Client: How does a nanobody grip a site that combines an exposed strand edge, a greasy tryptophan and loops full of polar and charged groups? The target is the disintegrin domain of human ADAMTS10.

Target sequence: QDFVYPTVAPGQAYDADEQCRFQHGVKSRQCKYGEVCSELWCLSKSNRCITNSIPAAEGTLCQTHTIDKGWCYKRVCVPFGSRPEGV

Starting nanobody: QVQLQESGGGLVQPGGSLRLSCAASGFTFGDYNMSWVRQAPGEGREWVSYINWKGDKTYYADSVKGRFTIARDNVKNTLYLLMDSLKSDDTAVYYCARGKYPLSPRGIPLAFDVWGQGTQVTVSS

The two are predicted to dock like this:
Amino acid sequence: QDFVYPTVAPGQAYDADEQCRFQHGVKSRQCKYGEVCSELWCLSKSNRCITNSIPAAEGTLCQTHTIDKGWCYKRVCVPFGSRPEGV
Amino acid sequence: QVQLQESGGGLVQPGGSLRLSCAASGFTFGDYNMSWVRQAPGEGREWVSYINWKGDKTYYADSVKGRFTIARDNVKNTLYLLMDSLKSDDTAVYYCARGKYPLSPRGIPLAFDVWGQGTQVTVSS
Repeated sequence: QDFVYPTVAPGQAYDADEQCRFQHGVKSRQCKYGEVCSELWCLSKSNRCITNSIPAAEGTLCQTHTIDKGWCYKRVCVPFGSRPEGV
Repeated sequence: QVQLQESGGGLVQPGGSLRLSCAASGFTFGDYNMSWVRQAPGEGREWVSYINWKGDKTYYADSVKGRFTIARDNVKNTLYLLMDSLKSDDTAVYYCARGKYPLSPRGIPLAFDVWGQGTQVTVSS
């Protein structure tokens, strides 16, 4: 049976903005237009867009050039309902 | 083989200028959005500037806006960063980075799949 991914994944408990705030302080948030599953890009305290080369957590909401809404899974943005049919 | 090779770094005094170049090979350069990213010692990588594949849209981090100019030559397969009014805070290794998706229609893509080796820029105070 399908695993209920969002209720277990840490990126469902803490979105990309909150993950940035853990790393860079309460005023931080995700940089505009980022693909977070490869690397999370955050505003520093001086409003510079930086990364420590660490991806967003599993289950973080994401978007790519071909996916309007998805979740981070193993560093890749996968669309909602993307489990292979007939596994 | 897909490759990016930066050059043009060096030691300059504050207020000076440099031109960085990034030679691309092994892929269709004109299909890819490109960025400059820099890294000071002991710090994370900082996005500096972006240019789309057509060359008609450019974006800059606030820390460099008005001082740096990104440009590309799709005939020579070369990306440039013209840096003026350099400050000590600009001291870093500068990387040329290829955006992950060719012909991408969406915003500034902070997703890169090819990186150059970097070129050192040192601004002595």

Consultant: It has to pair backbone with backbone, cover the ring and satisfy the charges. All structures and binding effects here are computed, not measured. Numbering is sequential along each chain, with no antibody scheme.

The binder's framework residues Arg45 and Trp47 form backbone hydrogen bonds with target Thr51 and Cys49, while its Glu46 makes a salt bridge with target Arg48. Binder Val37, Trp47, Leu110 and Phe112 surround target Trp41. In the binder's CDR3 loop, Tyr101 hydrogen-bonds to target Glu35, and Arg106 engages target Thr64, His65 and Asp68.

Client: What happens when binder isoleucine 108 goes to valine?

Consultant: Predicted binding is about the same. Isoleucine only grazes target Tyr33, whereas the shorter valine rests against target Glu35. Binder Tyr59 and Leu110 pick up contact with that target tyrosine, but without net benefit, so the starting design remains the parent.

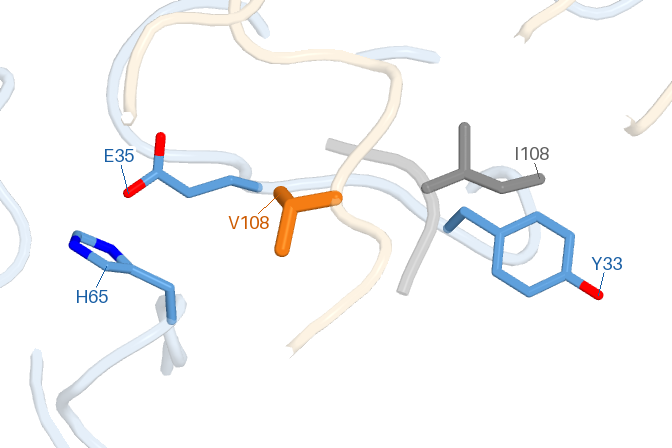
Isoleucine 108 to valine near target Tyr33, Glu35 and His65, with the old binder overlaid on the new pose: old side chain gray, new orange, target residues blue. Dashes in these pictures mark polar contacts in a single prediction; the discussion ignores those that don't recur across predictions.

Client: And leucine 110 to phenylalanine?

Consultant: The variant is level with the parent by the score and is not kept. Both residues lie against target Trp41 and bond to it through their backbone. The larger ring also reaches target Cys31, Lys32 and Cys49, so there seems to be room but no reward for filling it.

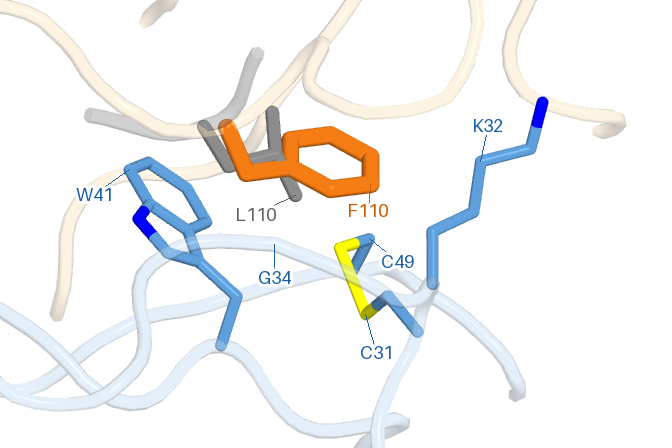
Leucine 110 to phenylalanine, with target Cys31, Lys32, Trp41 and Cys49.

Client: What about tyrosine 101 to asparagine, isoleucine 108 to proline and leucine 110 to phenylalanine together?

Consultant: That variant is predicted to bind far worse. It has no reliable placement, so its contacts are unknown. Losing the tyrosine's hold on target Glu35 and His65 could contribute, as could a proline constraining the loop.

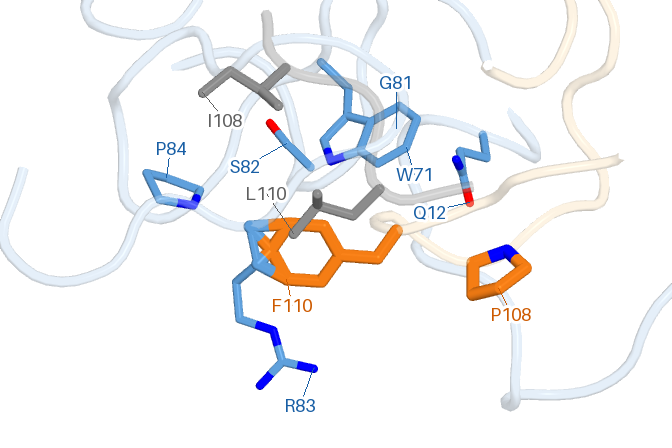
Leucine 110 to phenylalanine and isoleucine 108 to proline, old binder overlaid, with target Trp71, Arg83 and Pro84.

Client: How does glycine 107 to tyrosine fare?

Consultant: It outperforms the parent in silico and replaces it. The contacts don't explain why: glycine brushes target Tyr33, tyrosine finds no steady partner, and binder Tyr101 loses its hydrogen bond to target Glu35. Replacing a flexible glycine may narrow the loop's range of shapes.

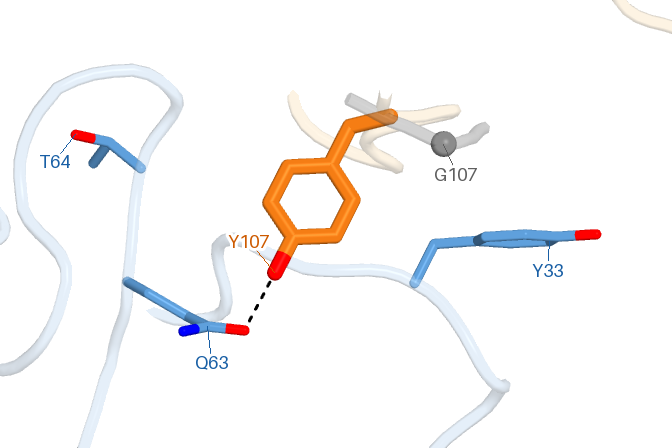
Glycine 107 to tyrosine, with target Tyr33, Gln63 and Thr64.

Client: On that parent, what does proline 109 to serine do?

Consultant: The modelled interface deteriorates. A faint contact with target Tyr33 gives way to equally faint ones with target Gly34 and Glu35. Despite some new packing elsewhere, binder Lys100 loses its hydrogen bond to target Ser38, and binder Tyr101 leaves target Thr64. The parent keeps proline.

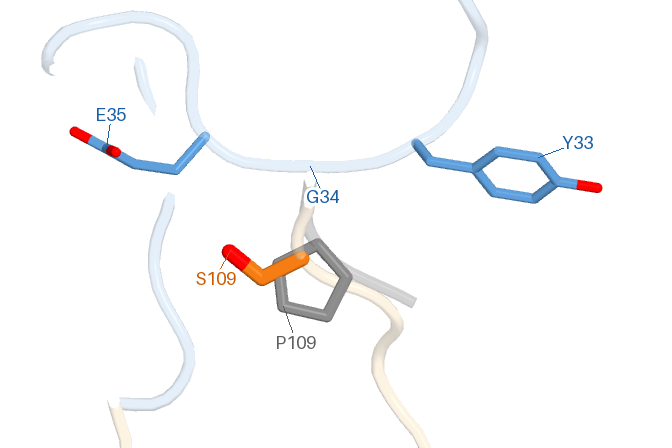
Proline 109 to serine, with target Tyr33, Gly34 and Glu35.

Client: And lysine 100 to arginine?

Consultant: This swap is predicted to diminish binding. The parent's lysine makes a salt bridge with target Glu35 and a hydrogen bond to target Ser38, while the variant cannot be placed with confidence. Since the charge is preserved, lysine's slimmer tip or bonding geometry probably matters.

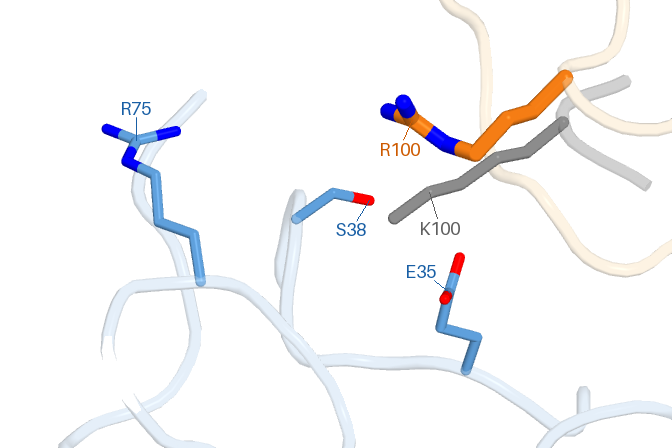
Lysine 100 to arginine, with target Glu35, Ser38 and Arg75.

Client: Suppose lysine 100 goes to tyrosine, isoleucine 108 to tryptophan and leucine 110 to phenylalanine?

Consultant: The result is far inferior by the score, with no dependable binding arrangement. The charge that pairs with target Glu35 disappears, and three aromatic rings enter one loop. Either lost attraction or crowding could be responsible.

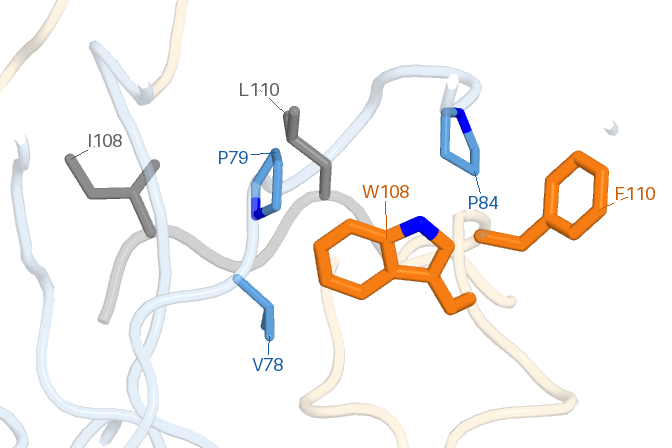
Isoleucine 108 to tryptophan and leucine 110 to phenylalanine, old binder overlaid, with target Val78, Pro79 and Pro84.

Client: What of lysine 100 to arginine, tyrosine 101 to asparagine and serine 104 to threonine?

Consultant: Together they underperform badly in silico, and the binder's position is uncertain. In the parent, Tyr101 lies against target Thr64 and His65, while Ser104 just skims that histidine. The arginine is unfavorable alone, and losing the ring may add to the cost.

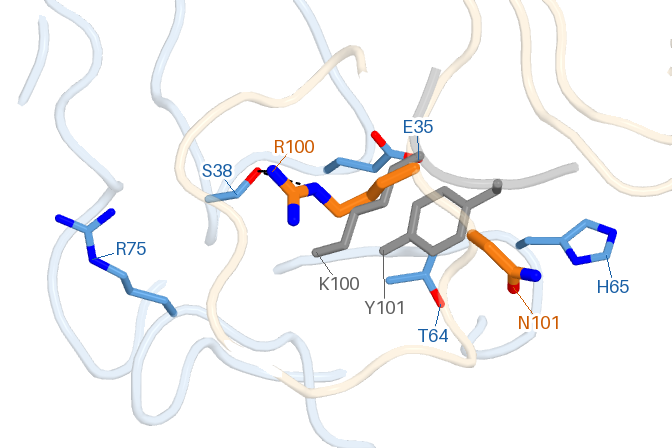
Lysine 100 to arginine and tyrosine 101 to asparagine, with target Glu35, Ser38, Thr64 and His65.

Client: How about phenylalanine 29 to leucine, tyrosine 101 to asparagine and leucine 110 to phenylalanine?

Consultant: Binding is predicted to be much worse, and no trustworthy complex emerges. Binder Phe29, in CDR1, has no lasting target contact but may support the fold. Since the swap at 110 was neutral in the starting design, suspicion falls on the other two.

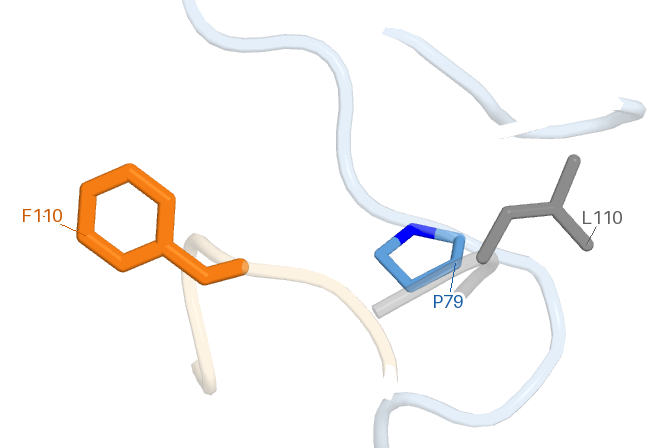
Leucine 110 to phenylalanine, old binder overlaid, with target Pro79.

Client: And lysine 54 to arginine with tyrosine 107 to proline?

Consultant: That pair is slightly inferior by the score. Neither position holds the target before or after. Binder Tyr101 regains its hydrogen bond to target Glu35 and binder Pro109 meets target Gly34, so the contacts leave the small decline unexplained.

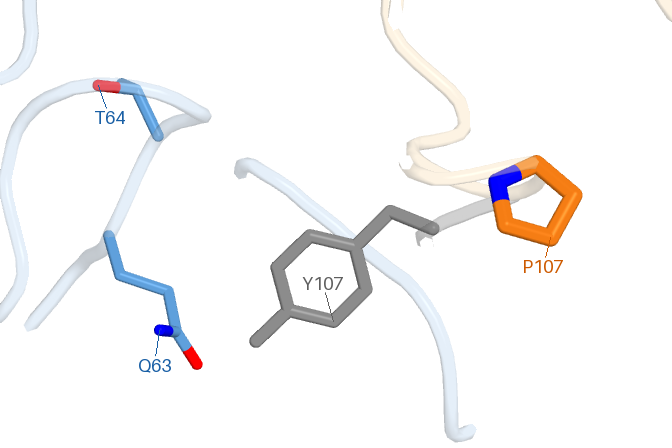
Tyrosine 107 to proline, with target Gln63 and Thr64.

Client: What comes of lysine 100 to glutamine plus isoleucine 108 to valine?

Consultant: They are predicted to diminish binding greatly, leaving no clear docking position. Glutamine can hydrogen-bond but cannot replace the salt bridge to target Glu35. The valine made little difference earlier, which makes losing lysine the likelier cause.

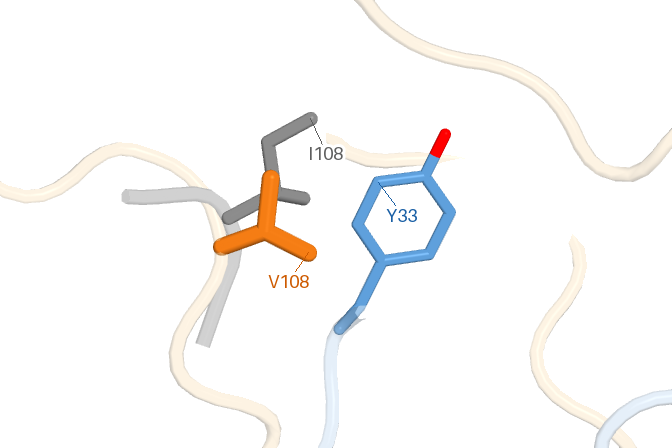
Isoleucine 108 to valine, with target Tyr33.

Client: What does tyrosine 107 to proline do alone?

Consultant: It underperforms slightly in silico, suggesting that the earlier swap at 54 mattered little. Neither residue at 107 has a stable partner, but other contacts shift. Binder Tyr101 trades packing against target Thr64 for a bond to target Glu35, and binder Val37 leaves target Trp41. The effect may be indirect, through loop shape.

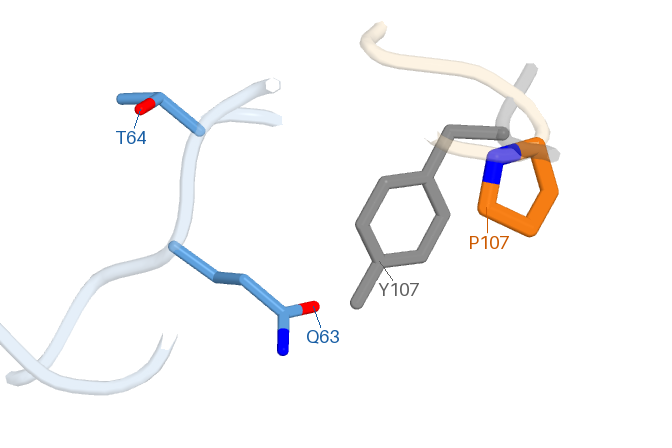
Tyrosine 107 to proline, shown beside target Gln63 and Thr64.

Client: Consider threonine 58 to lysine, glycine 99 to aspartate and proline 109 to serine.

Consultant: The modelled interface improves, and all three join Tyr107 in the new parent. Positions 58 and 99 make no steady target contact before or after. Where proline grazed target Tyr33, binder Ser109 now pairs backbone to backbone with target Glu35, and binder Ile108 does likewise with target Gly34. Binder Tyr107 also bonds to the backbone of target Gln63 and leans on target Thr64.

The loop appears to settle along the target's main chain. Serine alone was unfavorable, so the gain needs at least one of its companions.

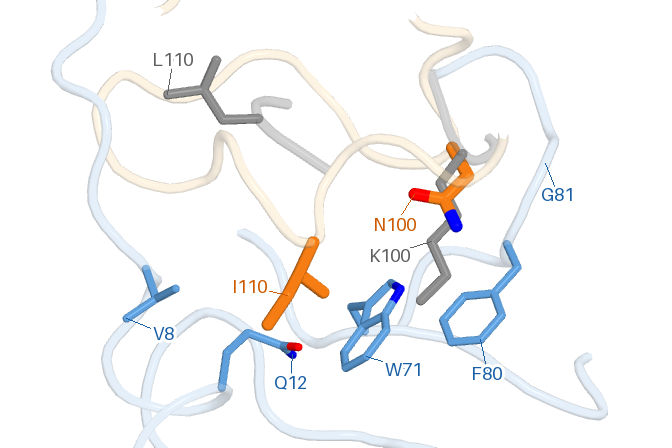
Leucine 110 to isoleucine and lysine 100 to asparagine, old binder overlaid, with target Val8, Trp71 and Phe80.

Client: Just before that trio, on the parent carrying only Tyr107, comes lysine 100 to asparagine with tyrosine 101 to leucine and leucine 110 to isoleucine. How does it compare?

Consultant: It is predicted to bind far worse than that parent and has no credible placement. It removes the charge facing target Glu35 and the ring against target His65, and alters the branching beside target Trp41. Any of these could matter. The design carried forward is the one with Lys58, Asp99, Tyr107 and Ser109.

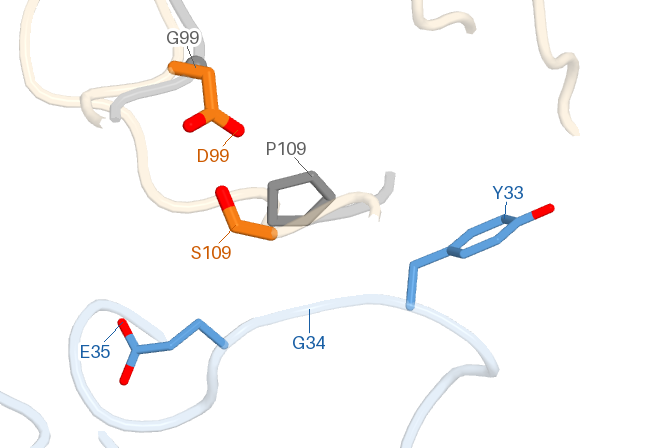
Proline 109 to serine and glycine 99 to aspartate, with target Tyr33, Gly34 and Glu35.

Client: From there, what about asparagine 33 to aspartate and arginine 106 to asparagine?

Consultant: The pair is predicted to boost binding greatly, and both swaps are kept. Neither binder position has a steady contact before or after, Arg106 having already lost its starting partners. Binder Tyr107 gains a hydrogen bond to target Glu35, while binder Lys100 loses its bond to target Ser38. That hardly explains so large a gain. Reduced positive charge or altered loop shape may contribute, but neither swap can be credited separately.

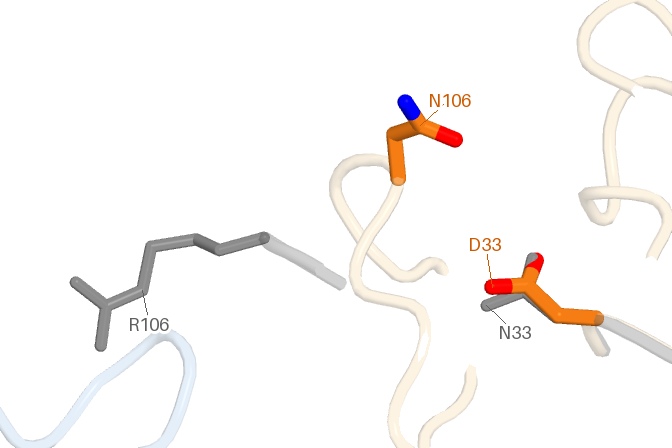
Arginine 106 to asparagine and asparagine 33 to aspartate, old binder overlaid, with no target residue near enough to draw.

Client: And tyrosine 59 to methionine, tyrosine 107 to serine and isoleucine 108 to tyrosine?

Consultant: The modelled interface deteriorates sharply. Binder position 59 loses its light touch on target Tyr33, and 107 gives up target Glu35, Thr64 and His65, merely brushing target Lys32. The new Tyr108 rests on that lysine instead of target Tyr33, and the backbone bonds to target Gly34 and Glu35 vanish. The loop seems to slip out of register.

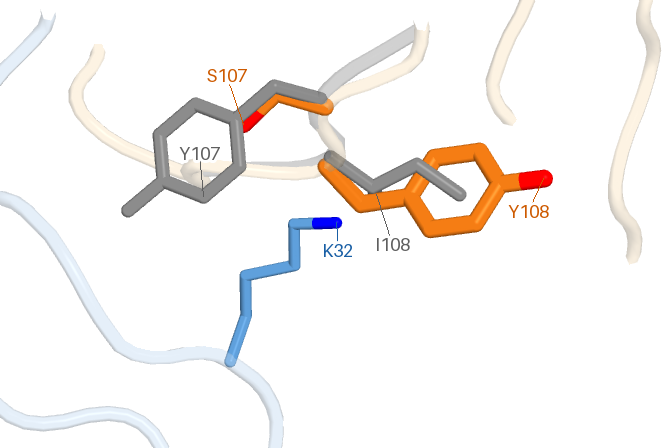
Tyrosine 107 to serine and isoleucine 108 to tyrosine, old binder overlaid, with target Lys32.

Client: How do tyrosine 101 to asparagine, tyrosine 107 to proline and serine 109 to proline fare?

Consultant: They are far inferior by the score. Both parent tyrosines bond to target Glu35 and lie against target His65, and neither replacement keeps a steady contact. Proline at 109 retains the backbone bond to target Glu35, so the missing tyrosines are the likelier explanation.

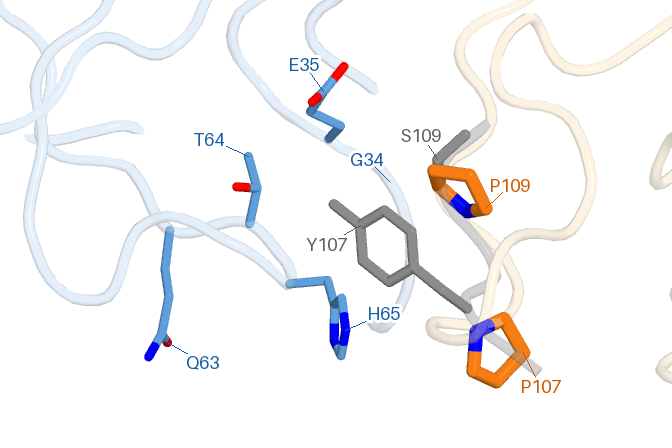
Tyrosine 107 to proline and serine 109 to proline, with target Glu35, Thr64 and His65.

Client: What about tyrosine 101 to asparagine, leucine 103 to lysine and serine 109 to proline?

Consultant: This variant underperforms severely in silico, with no reliable structure for the complex. Binder Leu103 has no firm target contact in the parent, whereas its Tyr101 and Ser109 both engage target Glu35. Every variant with Asn101 fares far worse, although that swap never appears alone.

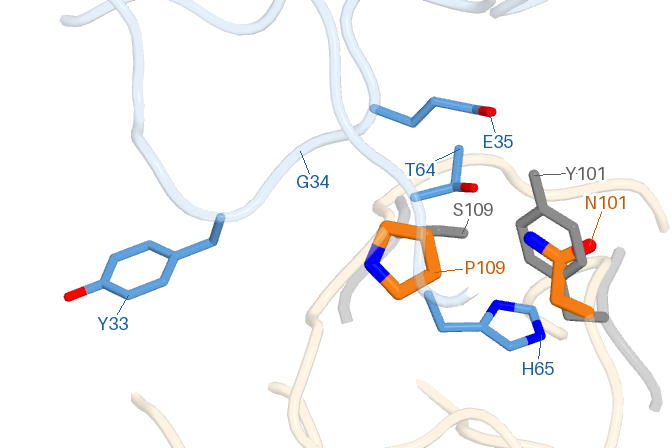
Serine 109 to proline and tyrosine 101 to asparagine, with target Gly34, Glu35 and His65.

Client: Which design comes out best overall?

Consultant: The one carrying Asp33, Lys58, Asp99, Asn106, Tyr107 and Ser109. It is predicted to bind far better than the start, with a confidently modelled interface.

Final sequence: QVQLQESGGGLVQPGGSLRLSCAASGFTFGDYDMSWVRQAPGEGREWVSYINWKGDKKYYADSVKGRFTIARDNVKNTLYLLMDSLKSDDTAVYYCARDKYPLSPNYISLAFDVWGQGTQVTVSS

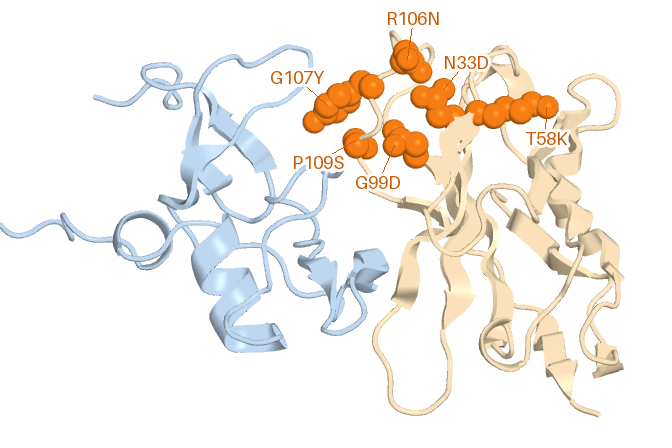
The final complex, target pale blue and binder pale orange, with side chains that differ from the start as orange spheres.

Client: So what does this target want from a binder?

Consultant: The predictions favor a framework that pairs with the target strand at Cys49 and Thr51, with acidic binder residues Glu46 and Asp89 facing target Arg48. Hydrophobic side chains at binder 37, 47, 110 and 112 cover target Trp41, and extra bulk at 110 brings no evident gain.

In CDR3, they favor tyrosines at 101 and 107, offering hydrogen bonds to target Glu35 and rings to target His65. Binder Ile108 and Ser109 lay their backbones along target Gly34 and Glu35. Binder Asp33, Lys58, Asp99 and Asn106 are worth retaining, though they arrive in groups and any contribution seems indirect.

The predictions argue against replacing binder Lys100, even with arginine, although it is not among the final contacts. They also disfavor combinations that strip out those tyrosines or put a large aromatic ring at binder position 108.